# Designing a minibinder for HypA

Our target is the bacterial hydrogenase maturation factor HypA.

Target sequence: MHELSIANRIVELVAEHVREAGAARATAVTVRIGGLSCVHEDALRFSFDLVREGTPLADATLQIVSVPVTIWCGPCGREVALPGIQKFACPACGTPSGDIRAGRELDLESIELESIELGEDAAAGAVPRPPSRIPLPPAP

Starting binder: SFFLLNPIEELGEDDDTATFLFVFEDDDGEEIKLEATYSKKEGKITEFIMYEGGEETEIDFDEPTDDPDIKFFKGIVKAIVETRVSLLNQ

Co-folded model of the target and the binder:
Amino acid sequence: MHELSIANRIVELVAEHVREAGAARATAVTVRIGGLSCVHEDALRFSFDLVREGTPLADATLQIVSVPVTIWCGPCGREVALPGIQKFACPACGTPSGDIRAGRELDLESIELESIELGEDAAAGAVPRPPSRIPLPPAP
Amino acid sequence: SFFLLNPIEELGEDDDTATFLFVFEDDDGEEIKLEATYSKKEGKITEFIMYEGGEETEIDFDEPTDDPDIKFFKGIVKAIVETRVSLLNQ
Repeated sequence: MHELSIANRIVELVAEHVREAGAARATAVTVRIGGLSCVHEDALRFSFDLVREGTPLADATLQIVSVPVTIWCGPCGREVALPGIQKFACPACGTPSGDIRAGRELDLESIELESIELGEDAAAGAVPRPPSRIPLPPAP
Repeated sequence: SFFLLNPIEELGEDDDTATFLFVFEDDDGEEIKLEATYSKKEGKITEFIMYEGGEETEIDFDEPTDDPDIKFFKGIVKAIVETRVSLLNQ
């Protein structure tokens, strides 16, 4: 359910970018997924494989960048990554912290597009153009 | 100190709200359950219920508190719920 909703949103956003760019299709999609999202990577990949059918993403590769949850530890004077979301405390000193510095990411990082190029030799087997990568702004 | 026993569980969702369950265990092994209801229309948590020792306490999520445990729960629940209800940026 949660992963299915995210997969549908990926398709919606990427398909709009494909249309706006006048591209033929997407060849790769990169998303950033923070640990606080509680997204299971295998479930997201399964959902994406289901929802991409019949869309401009039908043959697209989904790339997932997992971002660990990071808190600020006052006593240690640094940011520390948490091994998971079961305990919000510094792994080194045990001090609890709700000062979250990373792990809320849920955004499109980039899209690779295959252009529709009508060159002088398009019908005669012109060399296909390589995919274009569109970097997207991070979430607020 | 509290330990989150389960991944966030979504109890229900309709057009206006989504409700989530958190189960923490304290240092004595006692379970503390927190239900948070997020309002899509208001863009925030509008209901927050704590279950502890068989007692149900409704907590005003927006009211400041001096209780460090309640502050901790509000902070963590808010961060996870708001991240969970987010969809990818446009």

Nothing here comes from a binding experiment; every structure and effect is predicted.

## Gln90Asn

We have reason to expect that Gln90Asn makes binding neither stronger nor weaker. The binder's last residue trades a glancing contact with the target's Arg9 for one with its Ala139. The starting design remains our baseline.

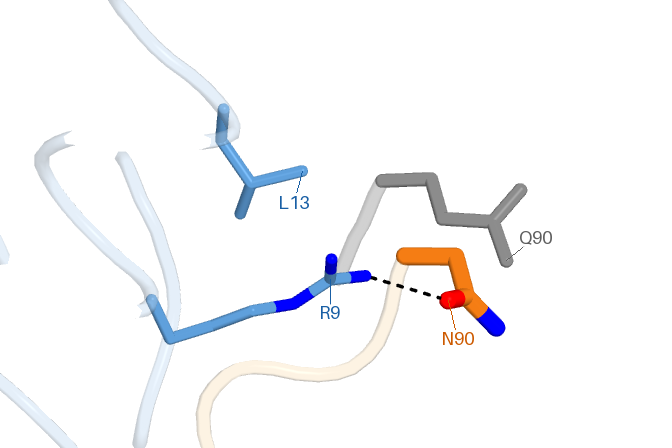
Gln90Asn near the target's Arg9 and Leu13, with the old side chain gray, the new one orange and target residues blue. Each close-up shows one of several predicted models, with close polar atoms joined by dashes; the text counts only contacts that most of the models share.

## Leu87Tyr/Leu88Val

For Leu87Tyr/Leu88Val, the predicted outcome is essentially unchanged affinity. In the binder's helix, Leu87 only grazes the target, whereas tyrosine rests against the target's His2, Ile6, Ser37 and Leu106. Next door, valine gives up leucine's packing and its backbone hydrogen bond to the target's Arg9. The pose shifts, gain and loss perhaps cancel, and we keep the baseline.

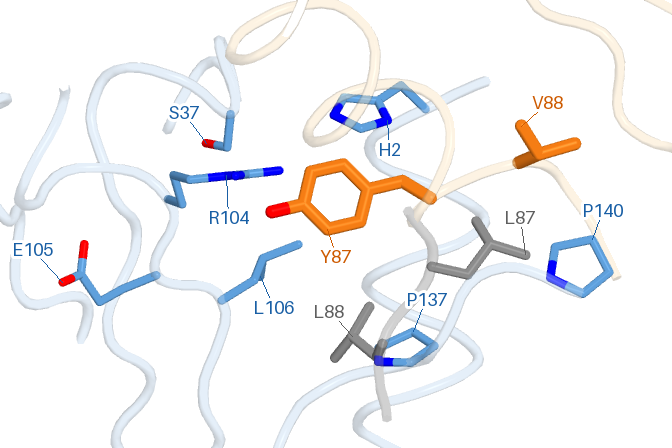
Leu87Tyr/Leu88Val near the target's His2, Ser37 and Leu106, with the old binder laid onto the new pose.

## Thr83Asp/Ser86Leu/Leu87Gln

One would expect the Thr83Asp/Ser86Leu/Leu87Gln variant to bind far more weakly than the baseline. Aspartate keeps threonine's contact with the target's Arg104 but loses its Leu36 and Ser37. The binder's Leu86 makes only faint contacts, its Gln87 meets the target's Leu106, and the pose moves. Charged and polar groups may sit poorly beside these target leucines, though we cannot separate the edits. We drop them all.

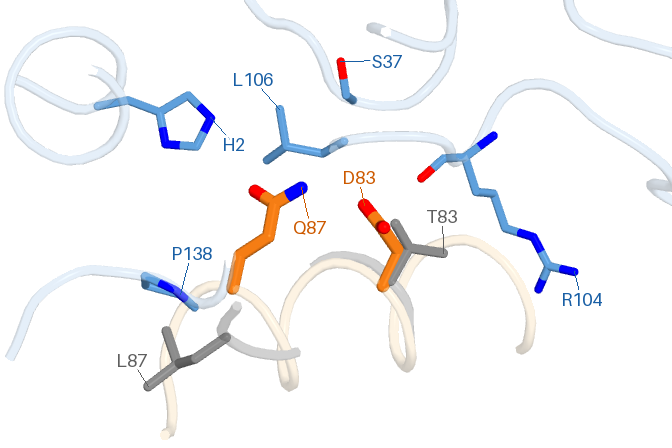
Leu87Gln and Thr83Asp near the target's Ser37, Arg104 and Leu106, with the old binder laid onto the new pose.

## Pro7Leu

Our model suggests that Pro7Leu enhances recognition of the target. Neither residue makes steady contact from this spot in the binder's first strand. However, the backbone hydrogen bond to the target's Gln86 passes from the binder's Leu4 to its Leu5. Proline lacks a backbone NH and often distorts strands, so removing it may let this one settle more favorably. This becomes the baseline.

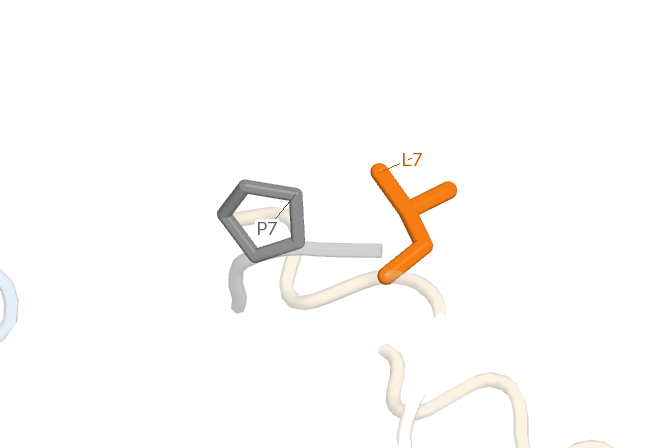
Pro7Leu, with the old binder laid onto the new pose and no target residue close enough to draw.

## Phe72Leu/Thr83Arg/Arg84Trp

With Phe72Leu/Thr83Arg/Arg84Trp, the binder is predicted to bind less readily. Leucine loses phenylalanine's contact with the target's Phe88. The binder's Arg83 and Trp84 form hydrogen bonds to the target backbone at Arg104 and Leu36, but its Ile76 and Ala79 lose the target's Gly98 and Ile100. The bulkier pair may unseat the helix, and we keep none of these edits.

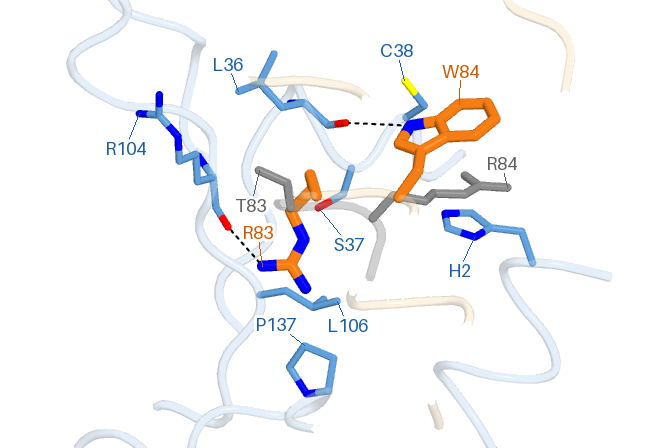
Thr83Arg and Arg84Trp beside the target's Leu36, Cys38 and Arg104.

## Thr83Ser/Arg84Lys/Leu88Pro

We can expect Thr83Ser/Arg84Lys/Leu88Pro to leave binding about as strong as before. Serine touches the target's Leu36 instead of its Ser37 and Arg104, lysine lets go of the target's His2, and proline retains only fleeting contacts as the pose shifts. The contacts don't explain why this costs so little. The baseline stays.

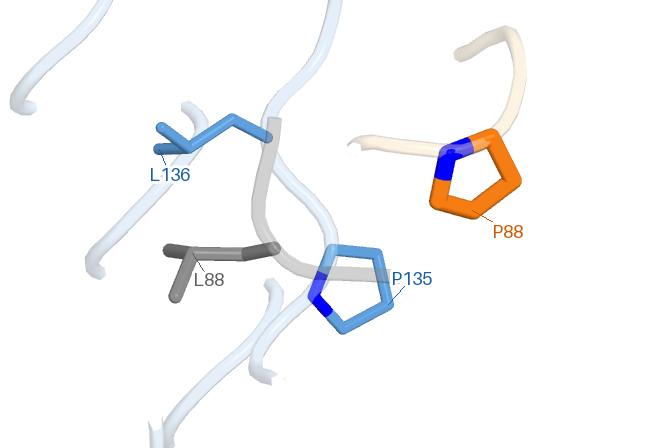
Leu88Pro near the target's Pro135 and Leu136, with the old binder laid onto the new pose.

## Leu87Met

The prediction for Leu87Met is no real change in affinity. Leucine lies against the target's Ser5 and Ile6, while flexible methionine reaches its His2, Ile6, Ser37 and Leu106. Wider contact alone seems insufficient, and we stay with leucine.

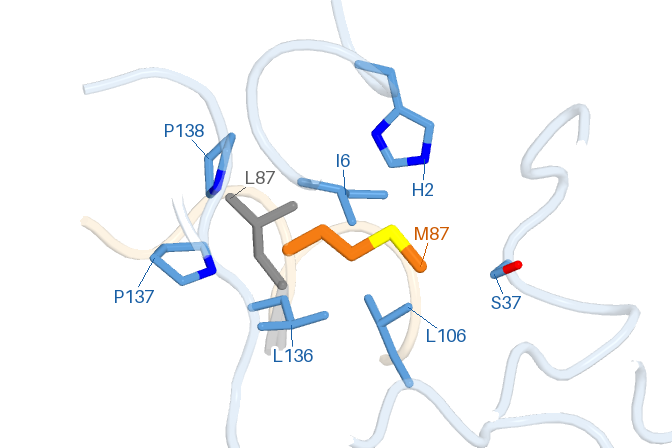
Leu87Met among the target's His2, Ile6, Ser37 and Leu106.

## Phe72Tyr

The Phe72Tyr variant should bind about as tightly as the baseline, by prediction. The ring still meets the target's Phe88, Pro96 and Ser97, and tyrosine adds a hydrogen bond to that Phe88's backbone. The bond may merely replace one to water, so phenylalanine stays.

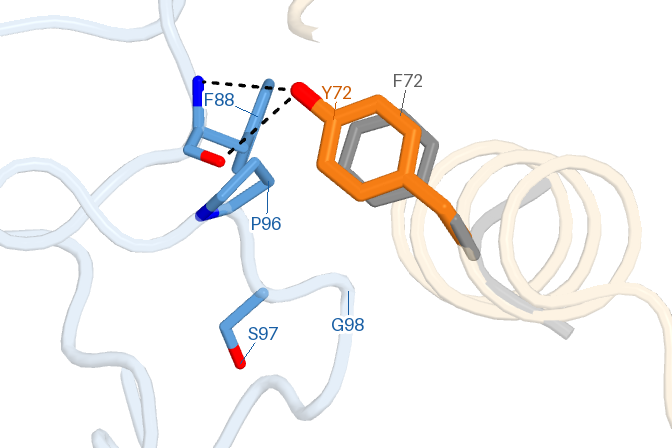
Phe72Tyr beside the target's Phe88, Pro96 and Ser97.

## Phe72Val/Arg84Gln

The model suggests that Phe72Val/Arg84Gln improves recognition of HypA. Valine keeps the target's Pro96 and Ser97 while releasing its Phe88. Glutamine exchanges arginine's contact with the target's His2 for hydrogen bonds to the target backbone at Leu36 and Ser37. A compact amide plausibly suits that backbone, although neither edit is tested alone. Both enter the baseline.

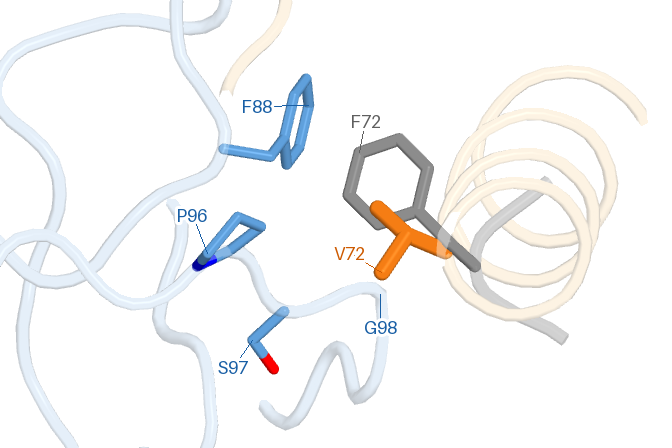
Phe72Val near the target's Phe88, Pro96 and Ser97.

## Ile8Trp/Ile80Val

Given Ile8Trp/Ile80Val, the binder is expected to bind its target less readily. Tryptophan, on the strand, reaches the target's Cys38 where isoleucine had no steady contact. On the helix, the shorter valine loses the target's Phe88 and only brushes its Leu36. Lost hydrophobic packing or tryptophan's bulk could be responsible, and we discard both edits.

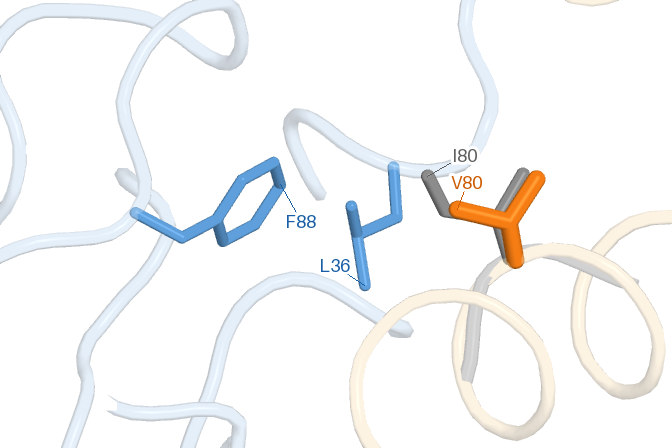
Ile80Val near the target's Leu36 and Phe88.

## Ser1Val/Glu10Tyr

There is reason to expect that Ser1Val/Glu10Tyr makes little difference to binding. The binder's first residue skims the target's Pro96 either way, and its position 10 has no lasting contact. Both seem peripheral, and the baseline stands.

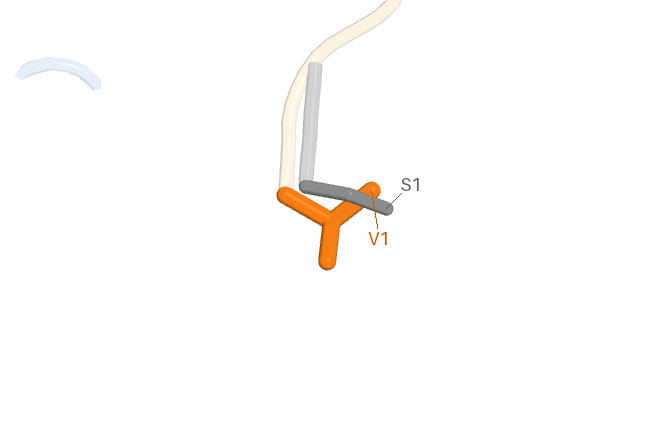
Ser1Val, with no target residue close enough to draw.

## Leu4Met

For Leu4Met, the predicted affinity is about the same. On the binder's strand, methionine keeps leucine's contact with the target's Gln86 and adds its Lys87. Either nonpolar side chain can presumably lie along these long polar residues. We keep leucine.

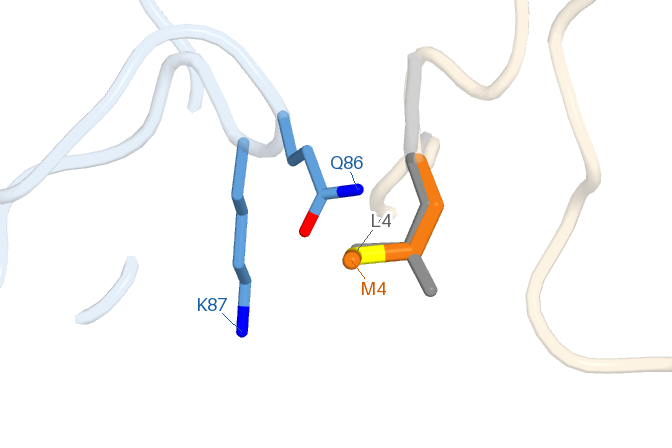
Leu4Met beside the target's Gln86 and Lys87.

## Phe2Asn/Ser86Ala/Leu87Ile

One would expect the Phe2Asn/Ser86Ala/Leu87Ile variant to bind more tightly than the baseline. Asparagine firms up a faint contact with the target's Lys87. Alanine, which favors helices, meets the target's Ala139 where serine had no steady partner. Isoleucine keeps the target's Ile6, Ser37 and Leu106 and adds its His2. Any of these could contribute, and all three join the baseline.

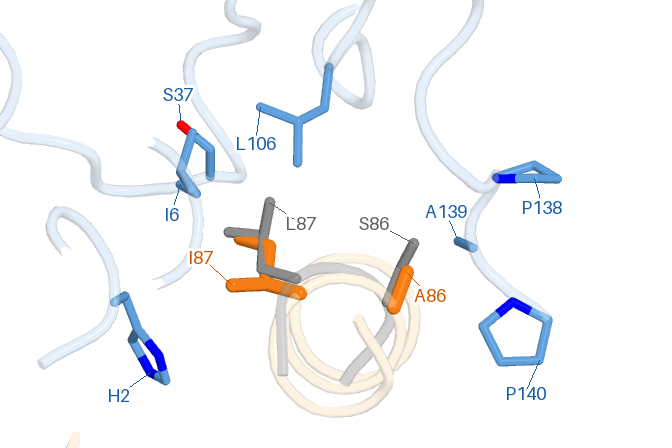
Leu87Ile and Ser86Ala near the target's His2, Ile6, Ser37, Leu106 and Ala139.

## Ile76Arg/Ala86Val

Our model suggests that Ile76Arg/Ala86Val greatly hinders recognition. Arginine still touches the target's Phe88 and adds a hydrogen bond to the target backbone at Gln86, but it brings charge to a nonpolar contact. Valine loses the target's Ala139, and the binder's Ala79 parts from the target's Ile100. Either edit could be costly, and neither is kept.

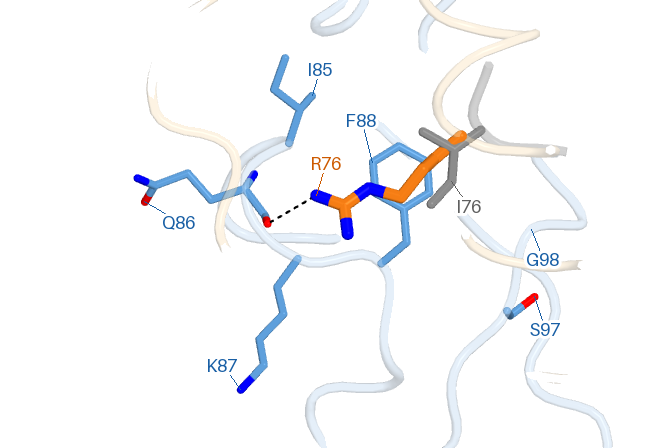
Ile76Arg beside the target's Gln86 and Phe88.

## Ile76Ser

With Ile76Ser, the binder is predicted to bind far less readily. Serine still contacts the target's Phe88, while the binder's Gln90 loses the target's Arg9. This single edit isolates position 76, and the likely lesson is that a small polar group cannot replace isoleucine's hydrophobic surface against the ring. Isoleucine stays.

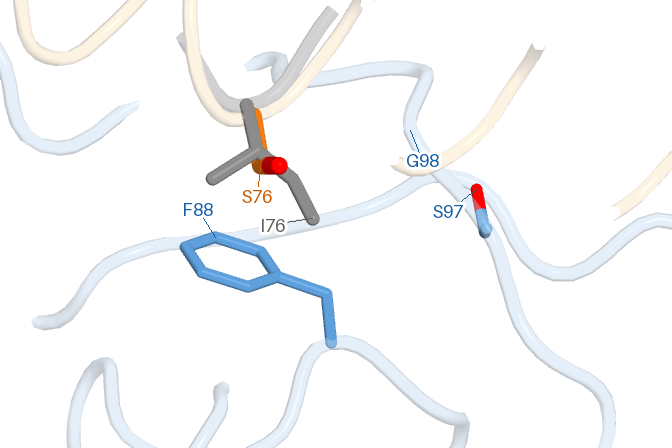
Ile76Ser near the target's Phe88, Ser97 and Gly98.

## Gly75Asn

We have reason to expect that Gly75Asn makes binding much weaker. Glycine lets the helix pass close to the target's Gly98 and Ile100. Asparagine presses against that Gly98, and the binder's Val72 and Ala79 lose the target's Pro96 and Ile100. The side chain probably wedges the surfaces apart, so we keep glycine.

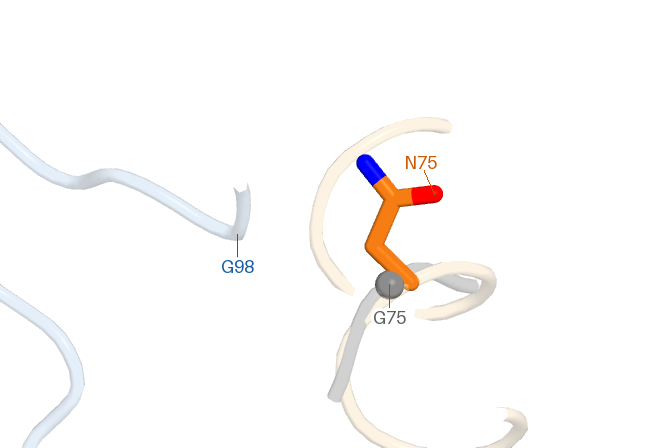
Gly75Asn against the target's Gly98.

## Ala79Met/Ile80Tyr/Leu88Glu

The predicted outcome of Ala79Met/Ile80Tyr/Leu88Glu is a large loss of affinity. Methionine extends beyond the target's Ile100 to its Arg104, tyrosine reaches the target's Cys38 instead of brushing its Leu36 and Phe88, and glutamate loosens the hold on the target's His2. The binder's Asn6 also loses its hydrogen bond to the target's Gln86. Crowding along the helix is one possible cause, and the baseline stays.

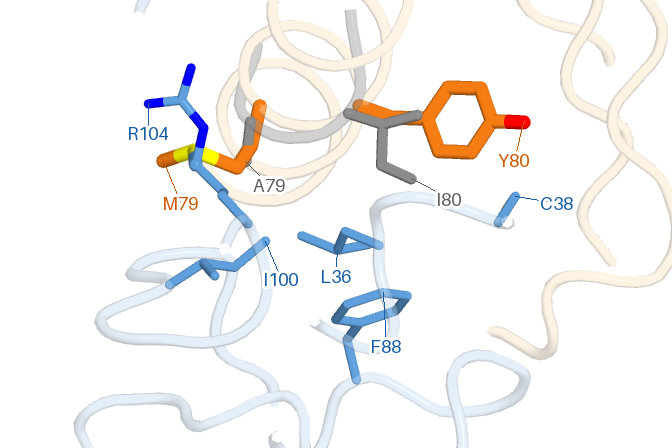
Ala79Met and Ile80Tyr near the target's Leu36, Cys38, Ile100 and Arg104.

## Leu4Val/Ile76Gln/Ala86Leu

One would expect the Leu4Val/Ile76Gln/Ala86Leu variant to bind much more weakly than the baseline. Valine loses the target's Lys87, and leucine loses the target's Ala139. Glutamine stays beside the target's Phe88 and hydrogen-bonds to the target backbone at Ile85. Again a polar residue at 76 accompanies a large predicted loss, though its companions may contribute. We drop all three.

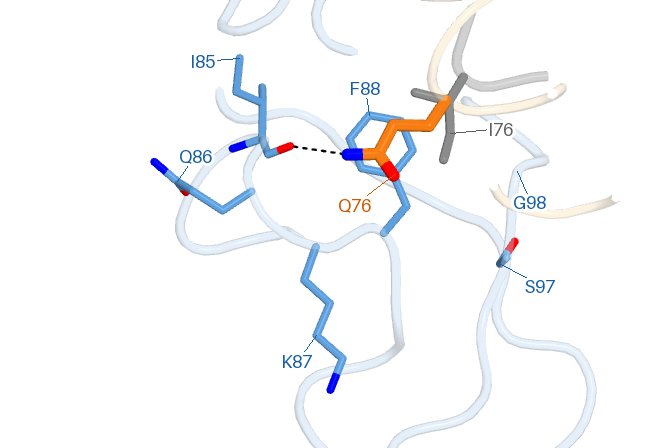
Ile76Gln beside the target's Ile85 and Phe88.

## Ala79Leu/Gln84His/Leu88Met

The model suggests that Ala79Leu/Gln84His/Leu88Met severely hinders recognition. The residues replaced meet the target's Ile100, its Leu36 and Ser37 backbone, and its His2, respectively. The variant's placement is too uncertain for us to read new contacts or assign a cause, and we retain the baseline.

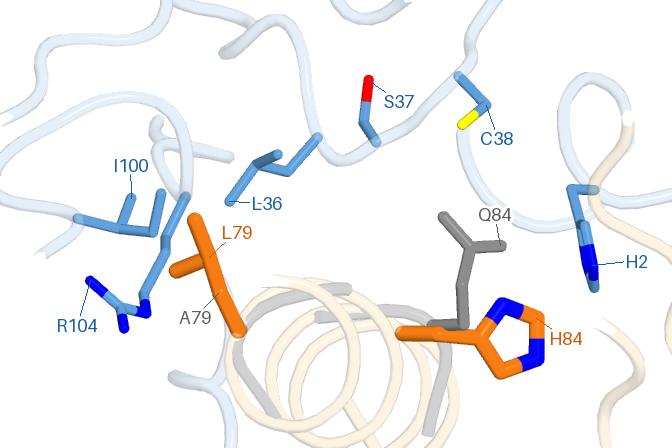
Gln84His and Ala79Leu near the target's Leu36, Ser37 and Ile100, with the variant laid onto the earlier design's pose.

## The resulting design

Our best design carries Phe2Asn/Pro7Leu/Phe72Val/Arg84Gln/Ser86Ala/Leu87Ile. It is predicted to bind far better than the starting design, with a confidently modelled interface.

Final sequence: SNFLLNLIEELGEDDDTATFLFVFEDDDGEEIKLEATYSKKEGKITEFIMYEGGEETEIDFDEPTDDPDIKVFKGIVKAIVETQVAILNQ

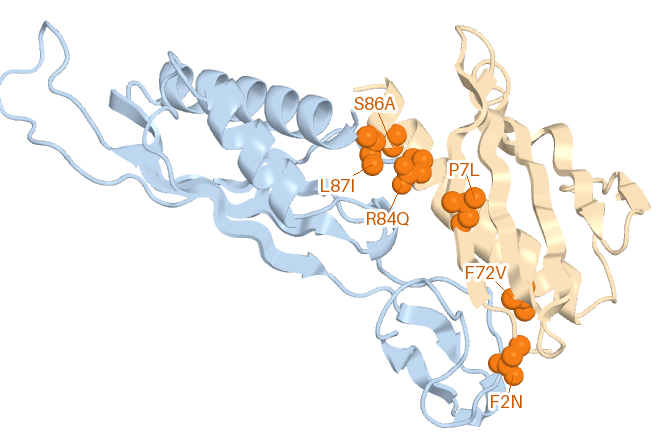
The final complex, with the target pale blue, the binder pale orange and side chains that differ from the start as orange spheres.

## What HypA wants from a binder

The predictions favor a strand and a helix working together. The binder's Leu5 backbone and Asn6 hydrogen-bond to the target's Gln86, leucine or methionine at 4 lies alongside, and position 7 does better with leucine than proline.

On the helix, the clearest preferences are hydrophobic isoleucine at 76, against the target's Phe88, and glycine at 75, facing the target's Gly98. Combined edits point more tentatively to alanine at 79 and 86, isoleucine at 80, a small neutral residue at 83, and glutamine at 84 for the target's Leu36 and Ser37 backbone. The binder's position 87 suits a largely nonpolar side chain among the target's His2, Ile6, Ser37 and Leu106. Its position 72 accepts valine or an aromatic ring beside the target's Pro96 and Ser97.

Above all, the predictions argue against polar replacements at the binder's position 76 and added bulk at 75, and probably at 79, even when the new side chain gains a contact or a hydrogen bond.